# Tuning a minibinder against a HIT domain-containing protein

The target is a HIT (histidine triad) domain-containing protein from Candidatus Berkelbacteria. Its binding site comprises a β-strand, nearby loops and a small patch of helix.

Target sequence: MDKCLFCQIIEGNLPCEKVLETSHYMAFKDIHPKAPVHVLIVPKRHVERPEELRAEELHDMFLGSEEIAQILGVKETGYRLIFNVGKHAGQEIDHVHLHLLGGAPSGRMF

Starting 83-residue minibinder: DLNKKIVFIFFELDKERNEFLLLVFVWDPERGQLVIDVRVSKERFEAAMEDILEDLREEFGVSEELLEEVREEFEEIVEEINQ

Predicted complex (target, then binder):
């Protein structure tokens, strides 16, 4: 079994609740959500840190976050995007991902 | 200095849709996180600004000095909207 769970999800070897996909990323729901809407936006290329992302990948992921927020009904209520930076940020998987969280009043969740 | 909380604001007005986009970037060194609050509003820009100031104070523990800097930036944005 491949060590990287996100790569296996992207390749279709593990299931997910997919929300959106482009040539640069796949977005799917977190299996342990911390908010009513919790989506992971994951580049298809395996990179471990945000600074390794290509500009077009990051741009596409950011534009995708707005589309995902609209699909899931949190665009007008507001949402947060979170990158965990470094080993102490609670990142279990060494494949960079952007959290999208929404659907809760107030930002007291972090 | 990345050992301090940093707040950065981006604003864009979409005149065709009568919407504005407000992005508030918060670097939180205690958690090692970059947090981006995204708000889209058609009519309630000032209310969104006040909500964000409250979150910065209560959730992120931003100093009163940094809160005043953020408030000044919000005031500049309000002036730009009213042109």
């Amino acid at each position: 079994m491949d060590k990287c769970l996100f790569c296996q999800i992207i390749e279709g070897n593990l299931p997910c609740e997919k929300v959106l996909e482009t040539s640069h990323y796949m977005a799917f729901k977190d299996i342990h959500p911390k908010a009513p809407v919790h989506v992971l936006i994951v580049p298809k290329r395996h990179v471990e840190r945000p600074e390794e992302l290509r500009a077009e990948e990051l741009h596409d992921m950011f534009l995708g976050s707005e589309e995902i927020a609209q699909i899931l009904g949190v665009k007008e209520t507001g949402y947060r995007l979170i990158f965990n930076v470094g080993k102490h940020a609670g990142q279990e998987i060494d494949h960079v991902h952007l959290h999208l969280l929404g659907g809760a009043p107030s930002g007291r969740m972090f | 200095d990345l050992n301090k909380k940093i707040v950065f604001i981006f604003f864009e007005l979409d005149k065709e849709r009568n919407e504005f986009l407000l992005l508030v970037f918060v670097w939180d060194p205690e958690r090692g996180q970059l947090v981006i609050d995204v708000r889209v509003s058609k009519e309630r820009f000032e209310a969104a600004m006040e909500d964000i100031l409250e979150d910065l104070r209560e959730e992120f523990g931003v100093s009163e000095e940094l809160l005043e800097e953020v408030r000044e930036e919000f005031e500049e944005i309000v002036e730009e909207i009213n042109q």

The binder's third strand, positions 32 to 39, pairs with the target: binder G32, L34, I36 and V38 make backbone hydrogen bonds to target V85, F83, L81 and Y79, respectively. Binder D37, along with D55 and E59 from the first helix, forms salt bridges with target R80.

All structures and binding effects described here are inferred by computation, not measured. Each variant is built on the incumbent, the best design so far, and its substitutions are carried forward only if it takes the incumbent's place. Substituted positions always belong to the binder.

## 1. Positions 34 and 35

L to I at position 34 with V to S at position 35 is predicted to weaken binding. L34 pairs with target F83, and V35 lies against target R80 and I82. The variant cannot be placed reliably, but serine may give up useful nonpolar contact and strand propensity.

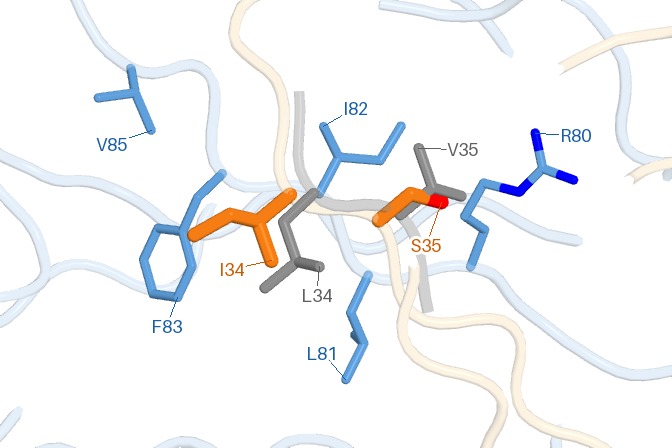
L to I at 34 and V to S at 35 near target R80, I82 and F83, with old side chains gray, new ones orange and target residues blue. Throughout, dashed lines are the polar contacts of just the one model drawn; the text counts only contacts that most of the models share.

## 2. Positions 59 and 60

With E to Q at position 59 and F to S at position 60, predicted binding is much weaker. E59 offers target R80 a countercharge, while F60 rests against it. The substitutions remove both charge and ring, though the variant's uncertain placement leaves their effects unresolved.

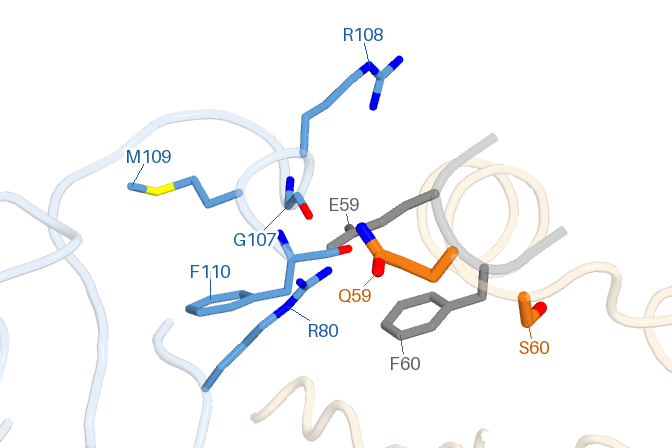
E to Q at 59 and F to S at 60, overlaid on the incumbent's pose near target R80 and G107.

## 3. Positions 32 and 41

G to Q at position 32 plus S to N at position 41 is predicted to improve binding, giving a new incumbent. Q32 keeps the backbone bond to target V85, and N41 grazes target E76, where serine had no steady contact. Binder F60 loses touch with target R80. These contacts hardly explain the gain; perhaps glutamine steadies the strand better than flexible glycine.

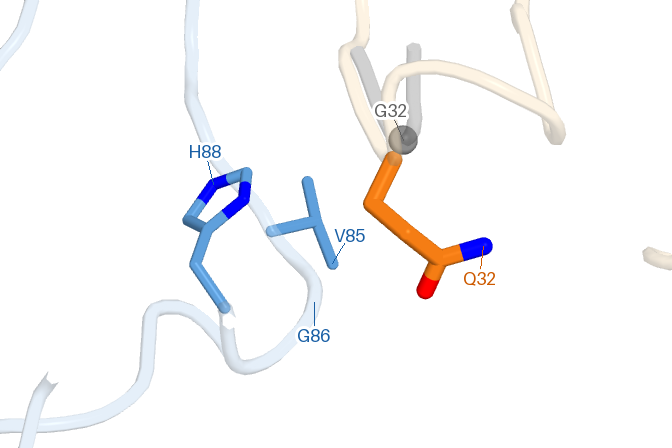
G to Q at 32 beside target V85, G86 and H88.

## 4. Positions 37 and 38

Combining D to F at position 37 with V to T at position 38 makes a far poorer predicted binder, with no dependable pose. Phenylalanine cannot replace the salt bridge from D37 to target R80, and threonine brings a hydroxyl to where V38 meets target Y79. Either could be costly.

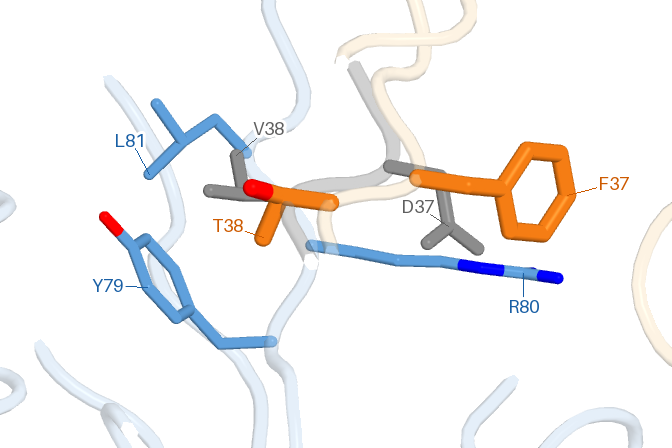
D to F at 37 and V to T at 38, overlaid on the incumbent's pose near target Y79, R80 and L81.

## 5. Positions 32 and 59

Q to Y at position 32, together with E to I at position 59, is computed to be highly unfavorable. Q32 bonds to the backbone of target V85, while E59 reaches target R80 and F110. The new arrangement is uncertain, but once more a negative charge near R80 is gone.

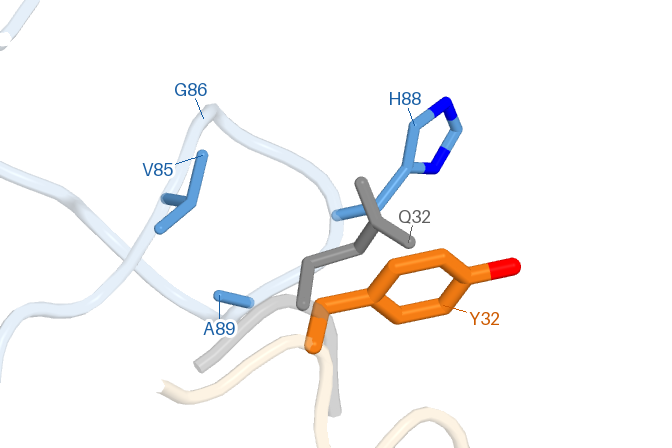
Q to Y at 32 near target V85, G86 and H88.

## 6. Positions 34 and 36

L to I at position 34 and I to L at position 36 are predicted to impair binding severely, leaving no trustworthy pose. The original residues pair with target F83 and L81, and I36 also leans on L81. Since the swap preserves size and hydrophobicity, side-chain branching may matter here.

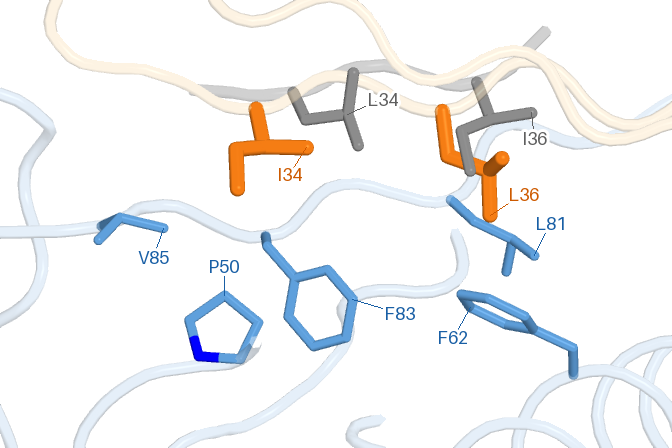
L to I at 34 and I to L at 36 near target F62, L81 and F83.

## 7. Positions 34 and 35

Predicted binding is far weaker with L to W at position 34 and V to M at position 35. L34 pairs with target F83, and V35 contacts target I82. Larger side chains might crowd the paired strands, although the model cannot settle on a placement.

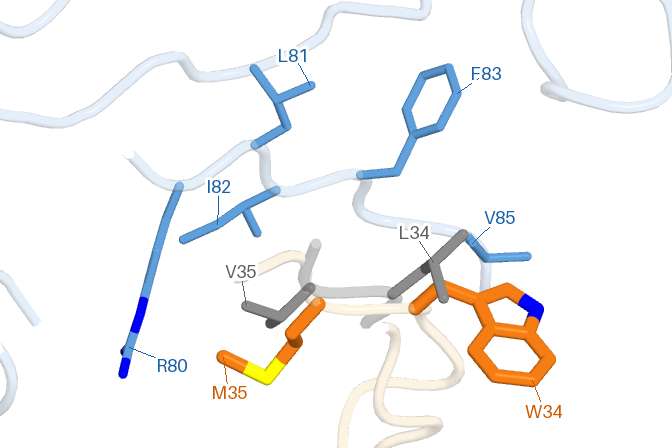
L to W at 34 and V to M at 35, overlaid on the incumbent's pose near target I82 and F83.

## 8. Positions 36 and 51

I to L at position 36 with D to E at position 51 is predicted to weaken binding greatly, and the pose becomes unreliable. D51 has no steady target contact here, so suspicion falls on position 36, opposite target L81. Isoleucine's β-branching may suit the strand better, though this substitution is never tested alone.

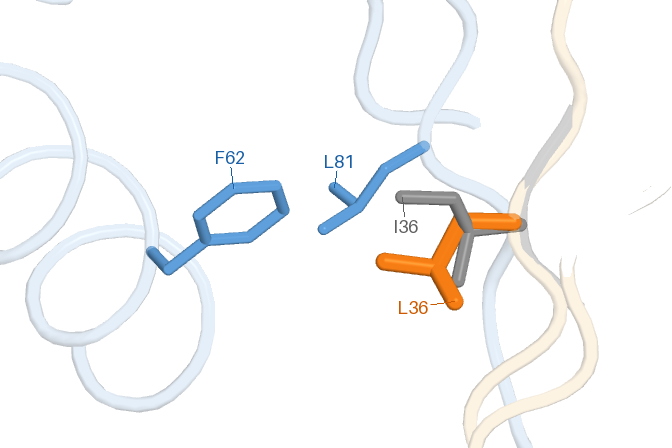
I to L at 36 beside target F62 and L81.

## 9. Positions 30 and 39

E to V at position 30 with R to Y at position 39 is predicted to strengthen binding greatly, and this variant becomes the incumbent. Neither residue at 30 touches the target steadily. R39 only brushes target G78, whereas Y39 settles against it, plausibly because glycine leaves its backbone open to a flat ring.

Elsewhere, binder I36 gains contact with target F62, binder N41 hydrogen-bonds to target E76, and binder R44 meets target T77. Binder E59 loses its salt bridge to target R80, so that link appears dispensable here.

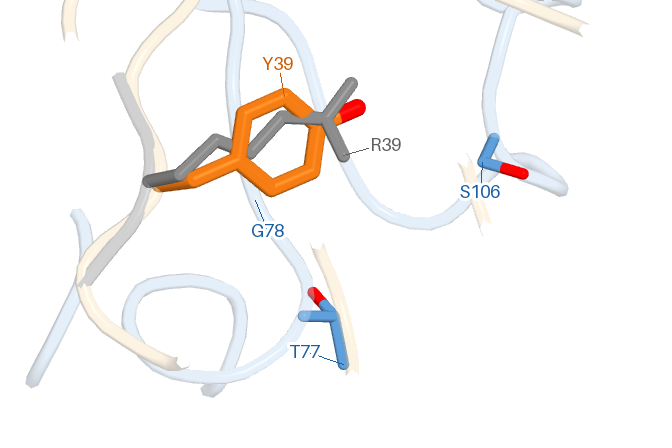
R to Y at 39 near target T77, G78 and S106.

## 10. Positions 34 and 35

L to R at position 34 alongside V to L at position 35 yields a much poorer predicted binder, whose placement is doubtful. Arginine puts a charge opposite target F83, and leucine alters the shape that met target R80 and I82. This stretch may need a close nonpolar fit.

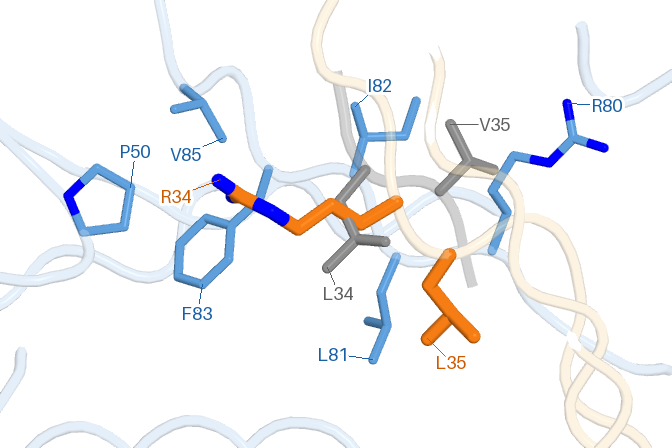
L to R at 34 and V to L at 35, overlaid on the incumbent's pose near target R80, I82 and F83.

## 11. Positions 39 and 52

Y to E at position 39 plus I to T at position 52 is computed to be strongly unfavorable, with no clear pose. The ring over target G78 is lost. I52 has no steady target contact, but threonine could disturb the binder's own helix.

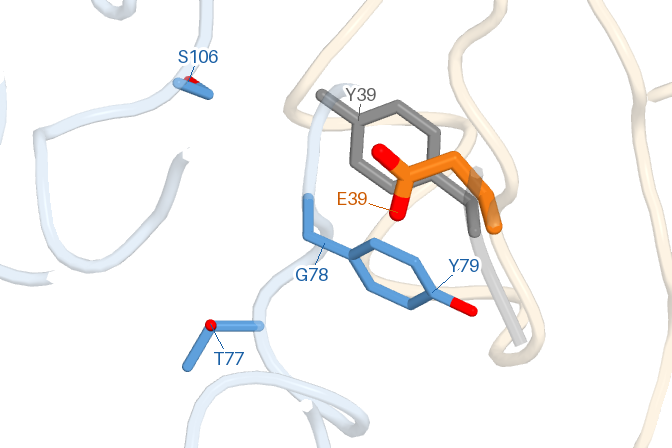
Y to E at 39, overlaid on the incumbent's pose near target T77 and G78.

## 12. Positions 37 and 51

With D to R at position 37 and D to T at position 51, predicted binding is far weaker. D37 bridges to target R80, and D51 now lies against target S106. The new geometry is unresolved, but repulsion between the arginines is a likely contributor.

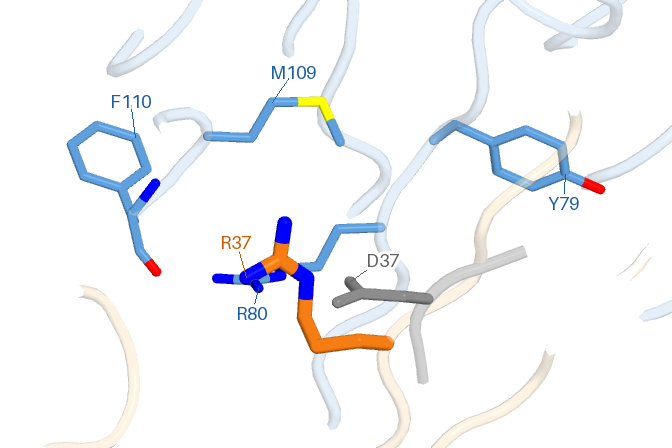
D to R at 37, overlaid on the incumbent's pose near target R80 and M109.

## 13. Positions 38 and 59

V to Y at position 38 and E to L at position 59 are predicted to impair binding sharply. By now E59 only skims target F110, while V38 meets target Y79 through both backbone and side chain. Excess bulk at 38 seems the likelier cause, though no reliable pose supports this.

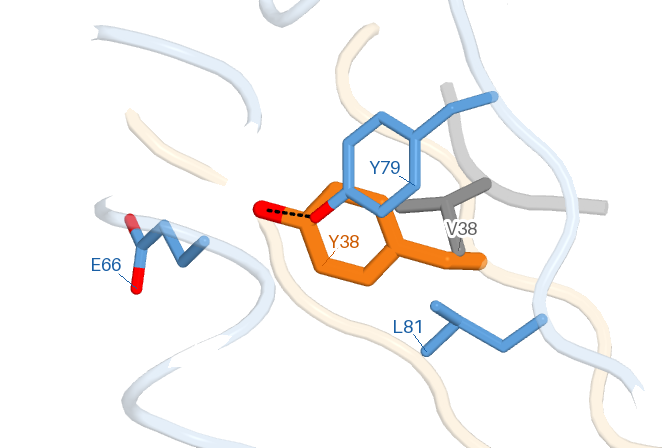
V to Y at 38 near target E66, Y79 and L81.

## 14. Positions 32 and 39

Q to L at position 32 with Y to L at position 39 makes a far poorer predicted binder that cannot be placed with confidence. Q32 now bonds to the backbone at target V85 and G86, and Y39 covers target G78. Leucine may be a poor stand-in for either the polar amide or the flat ring.

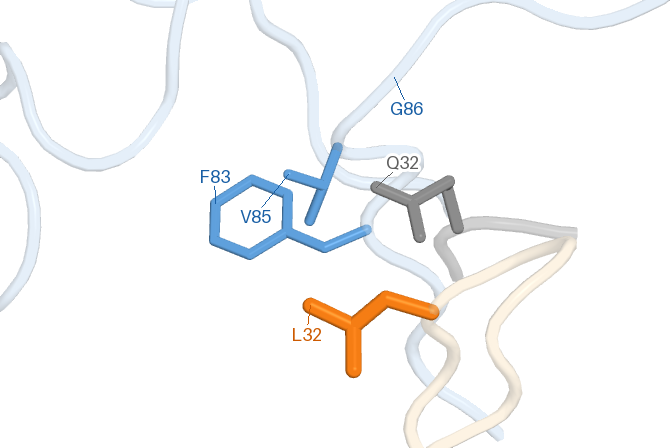
Q to L at 32, overlaid on the incumbent's pose near target V85 and G86.

## 15. Positions 31 and 51

Predicted binding is stronger with R to K at position 31 and D to F at position 51, and both pass into the new incumbent. R31 scarcely reaches target H88, whereas K31 makes a hydrogen bond to it involving the backbone. F51 trades aspartate's contact with target S106 for target G107 and R108.

Binder D37 and Y39 also gain contact with target M109, and binder F60 returns to target R80. The ring at 51 may help seat this target loop, but its share of the gain cannot be separated from lysine's.

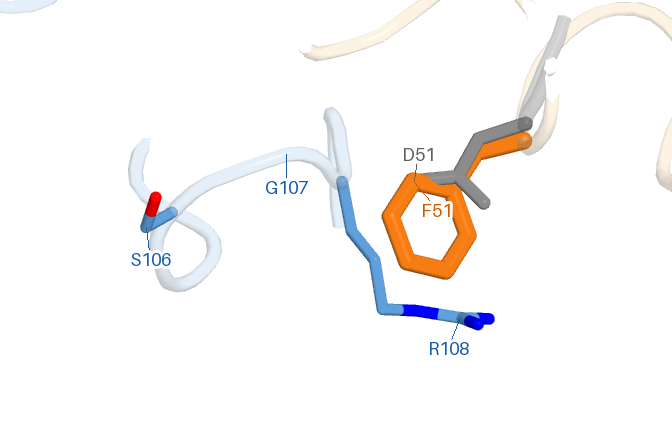
D to F at 51 beside target S106, G107 and R108.

## 16. Positions 33 and 37

Q to S at position 33 with D to E at position 37 is predicted to weaken binding substantially. Serine gives up glutamine's hydrogen bond to target N84 and its contact with target I82. E37 keeps the salt bridge to target R80 but loses target M109. Binder Y39, V40 and F51 also lose target M109, E76 and G107, respectively. Preserving that salt bridge is apparently not enough.

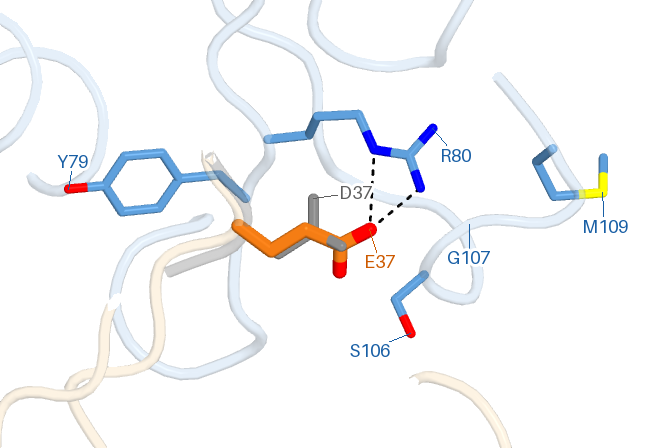
D to E at 37 near target R80, G107 and M109.

## 17. Positions 31 and 37

K to T at position 31 plus D to Q at position 37 is computed to be very unfavorable. T31 loses the hydrogen bond to target H88, merely grazing it and A89. Q37 still touches target M109, but offers target R80 a neutral hydrogen bond in place of a salt bridge. Both losses may contribute.

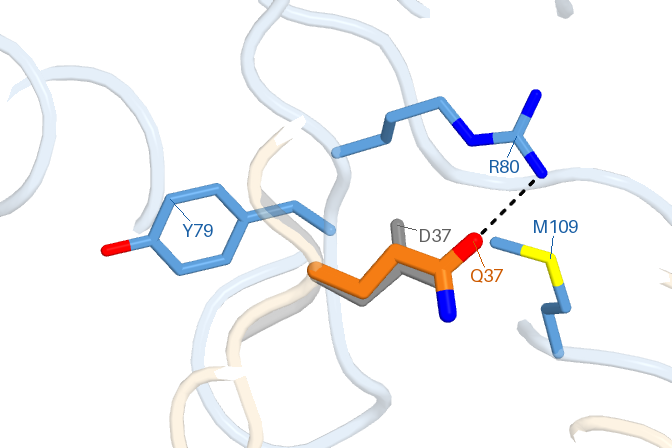
D to Q at 37 near target Y79, R80 and M109.

## 18. Positions 35 and 48

V to M at position 35 with A to L at position 48 gives a poorer predicted binder. M35 keeps target R80 but loses target I82, and L48, despite its bulk, only brushes target T77 and G107. Binder D37 and Y39 lose target M109, and binder F51 loses target G107, suggesting that the larger side chains unsettle the fit.

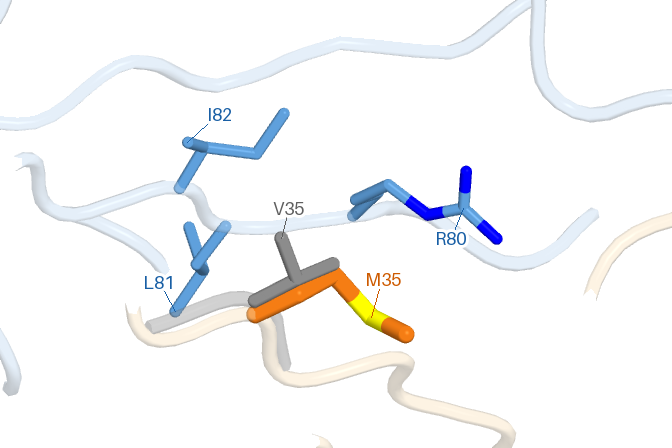
V to M at 35 beside target R80, L81 and I82.

## 19. Positions 38 and 51

V to F at position 38 and F to R at position 51 are predicted to impair binding heavily, leaving the pose uncertain. A ring again replaces the compact valine against target Y79, while arginine brings like charge to where F51 met target R108. Crowding and repulsion are both plausible.

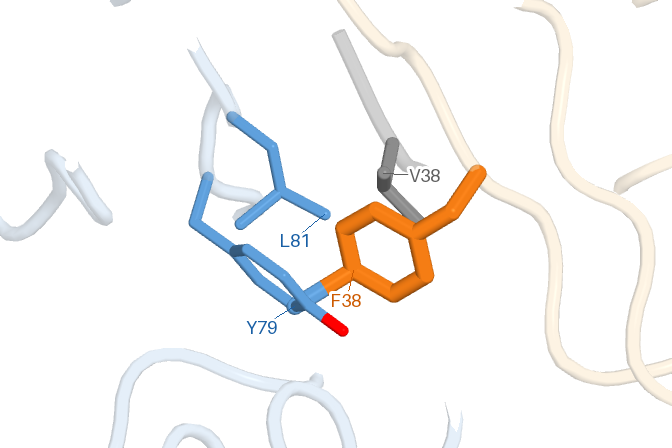
V to F at 38 near target Y79 and L81.

## What the predictions favor

Variant 15 is the best design overall, with a confidently modelled interface and much stronger predicted binding than the start. It carries V30, K31, Q32, Y39, N41 and F51.

Final sequence: DLNKKIVFIFFELDKERNEFLLLVFVWDPVKQQLVIDVYVNKERFEAAMEFILEDLREEFGVSEELLEEVREEFEEIVEEINQ

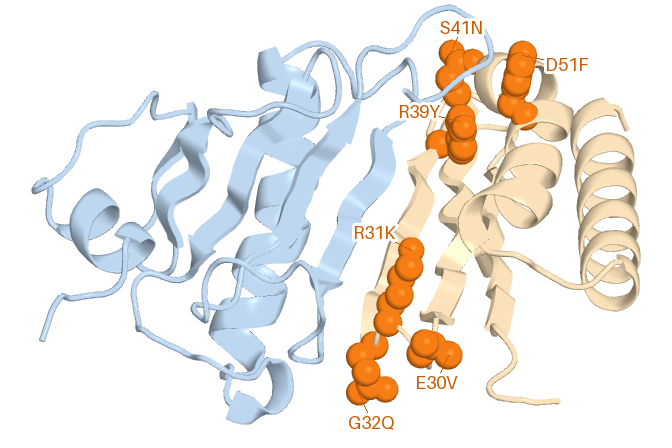
The whole final complex, with the target pale blue, the binder pale orange and side chains that differ from the start as orange spheres.

Because substitutions come in pairs, preferences at single positions remain inferences. The predictions favor a binder strand paired with target Y79 to V85, keeping the nonpolar L34, V35, I36 and V38. Binder Q33 supplies an amide long enough to reach target N84. Target R80 appears best served by a short acid at binder position 37, supported by binder D55 and F60.

Around this core, the predictions favor aromatic rings at binder position 39, against target G78 and M109, and at 51, against target G107 and R108. Polar residues suit the ends of the strand: binder K31 and Q32 toward target V85 to H88, and binder N41 toward target E76.

The models argue against adding bulk or polarity at binder positions 34, 35 and 38, or altering the branching at 34 and 36. They also disfavor neutralizing, reversing or lengthening the acid at 37, removing the ring at 39, and placing positive charge beside target R80 or R108.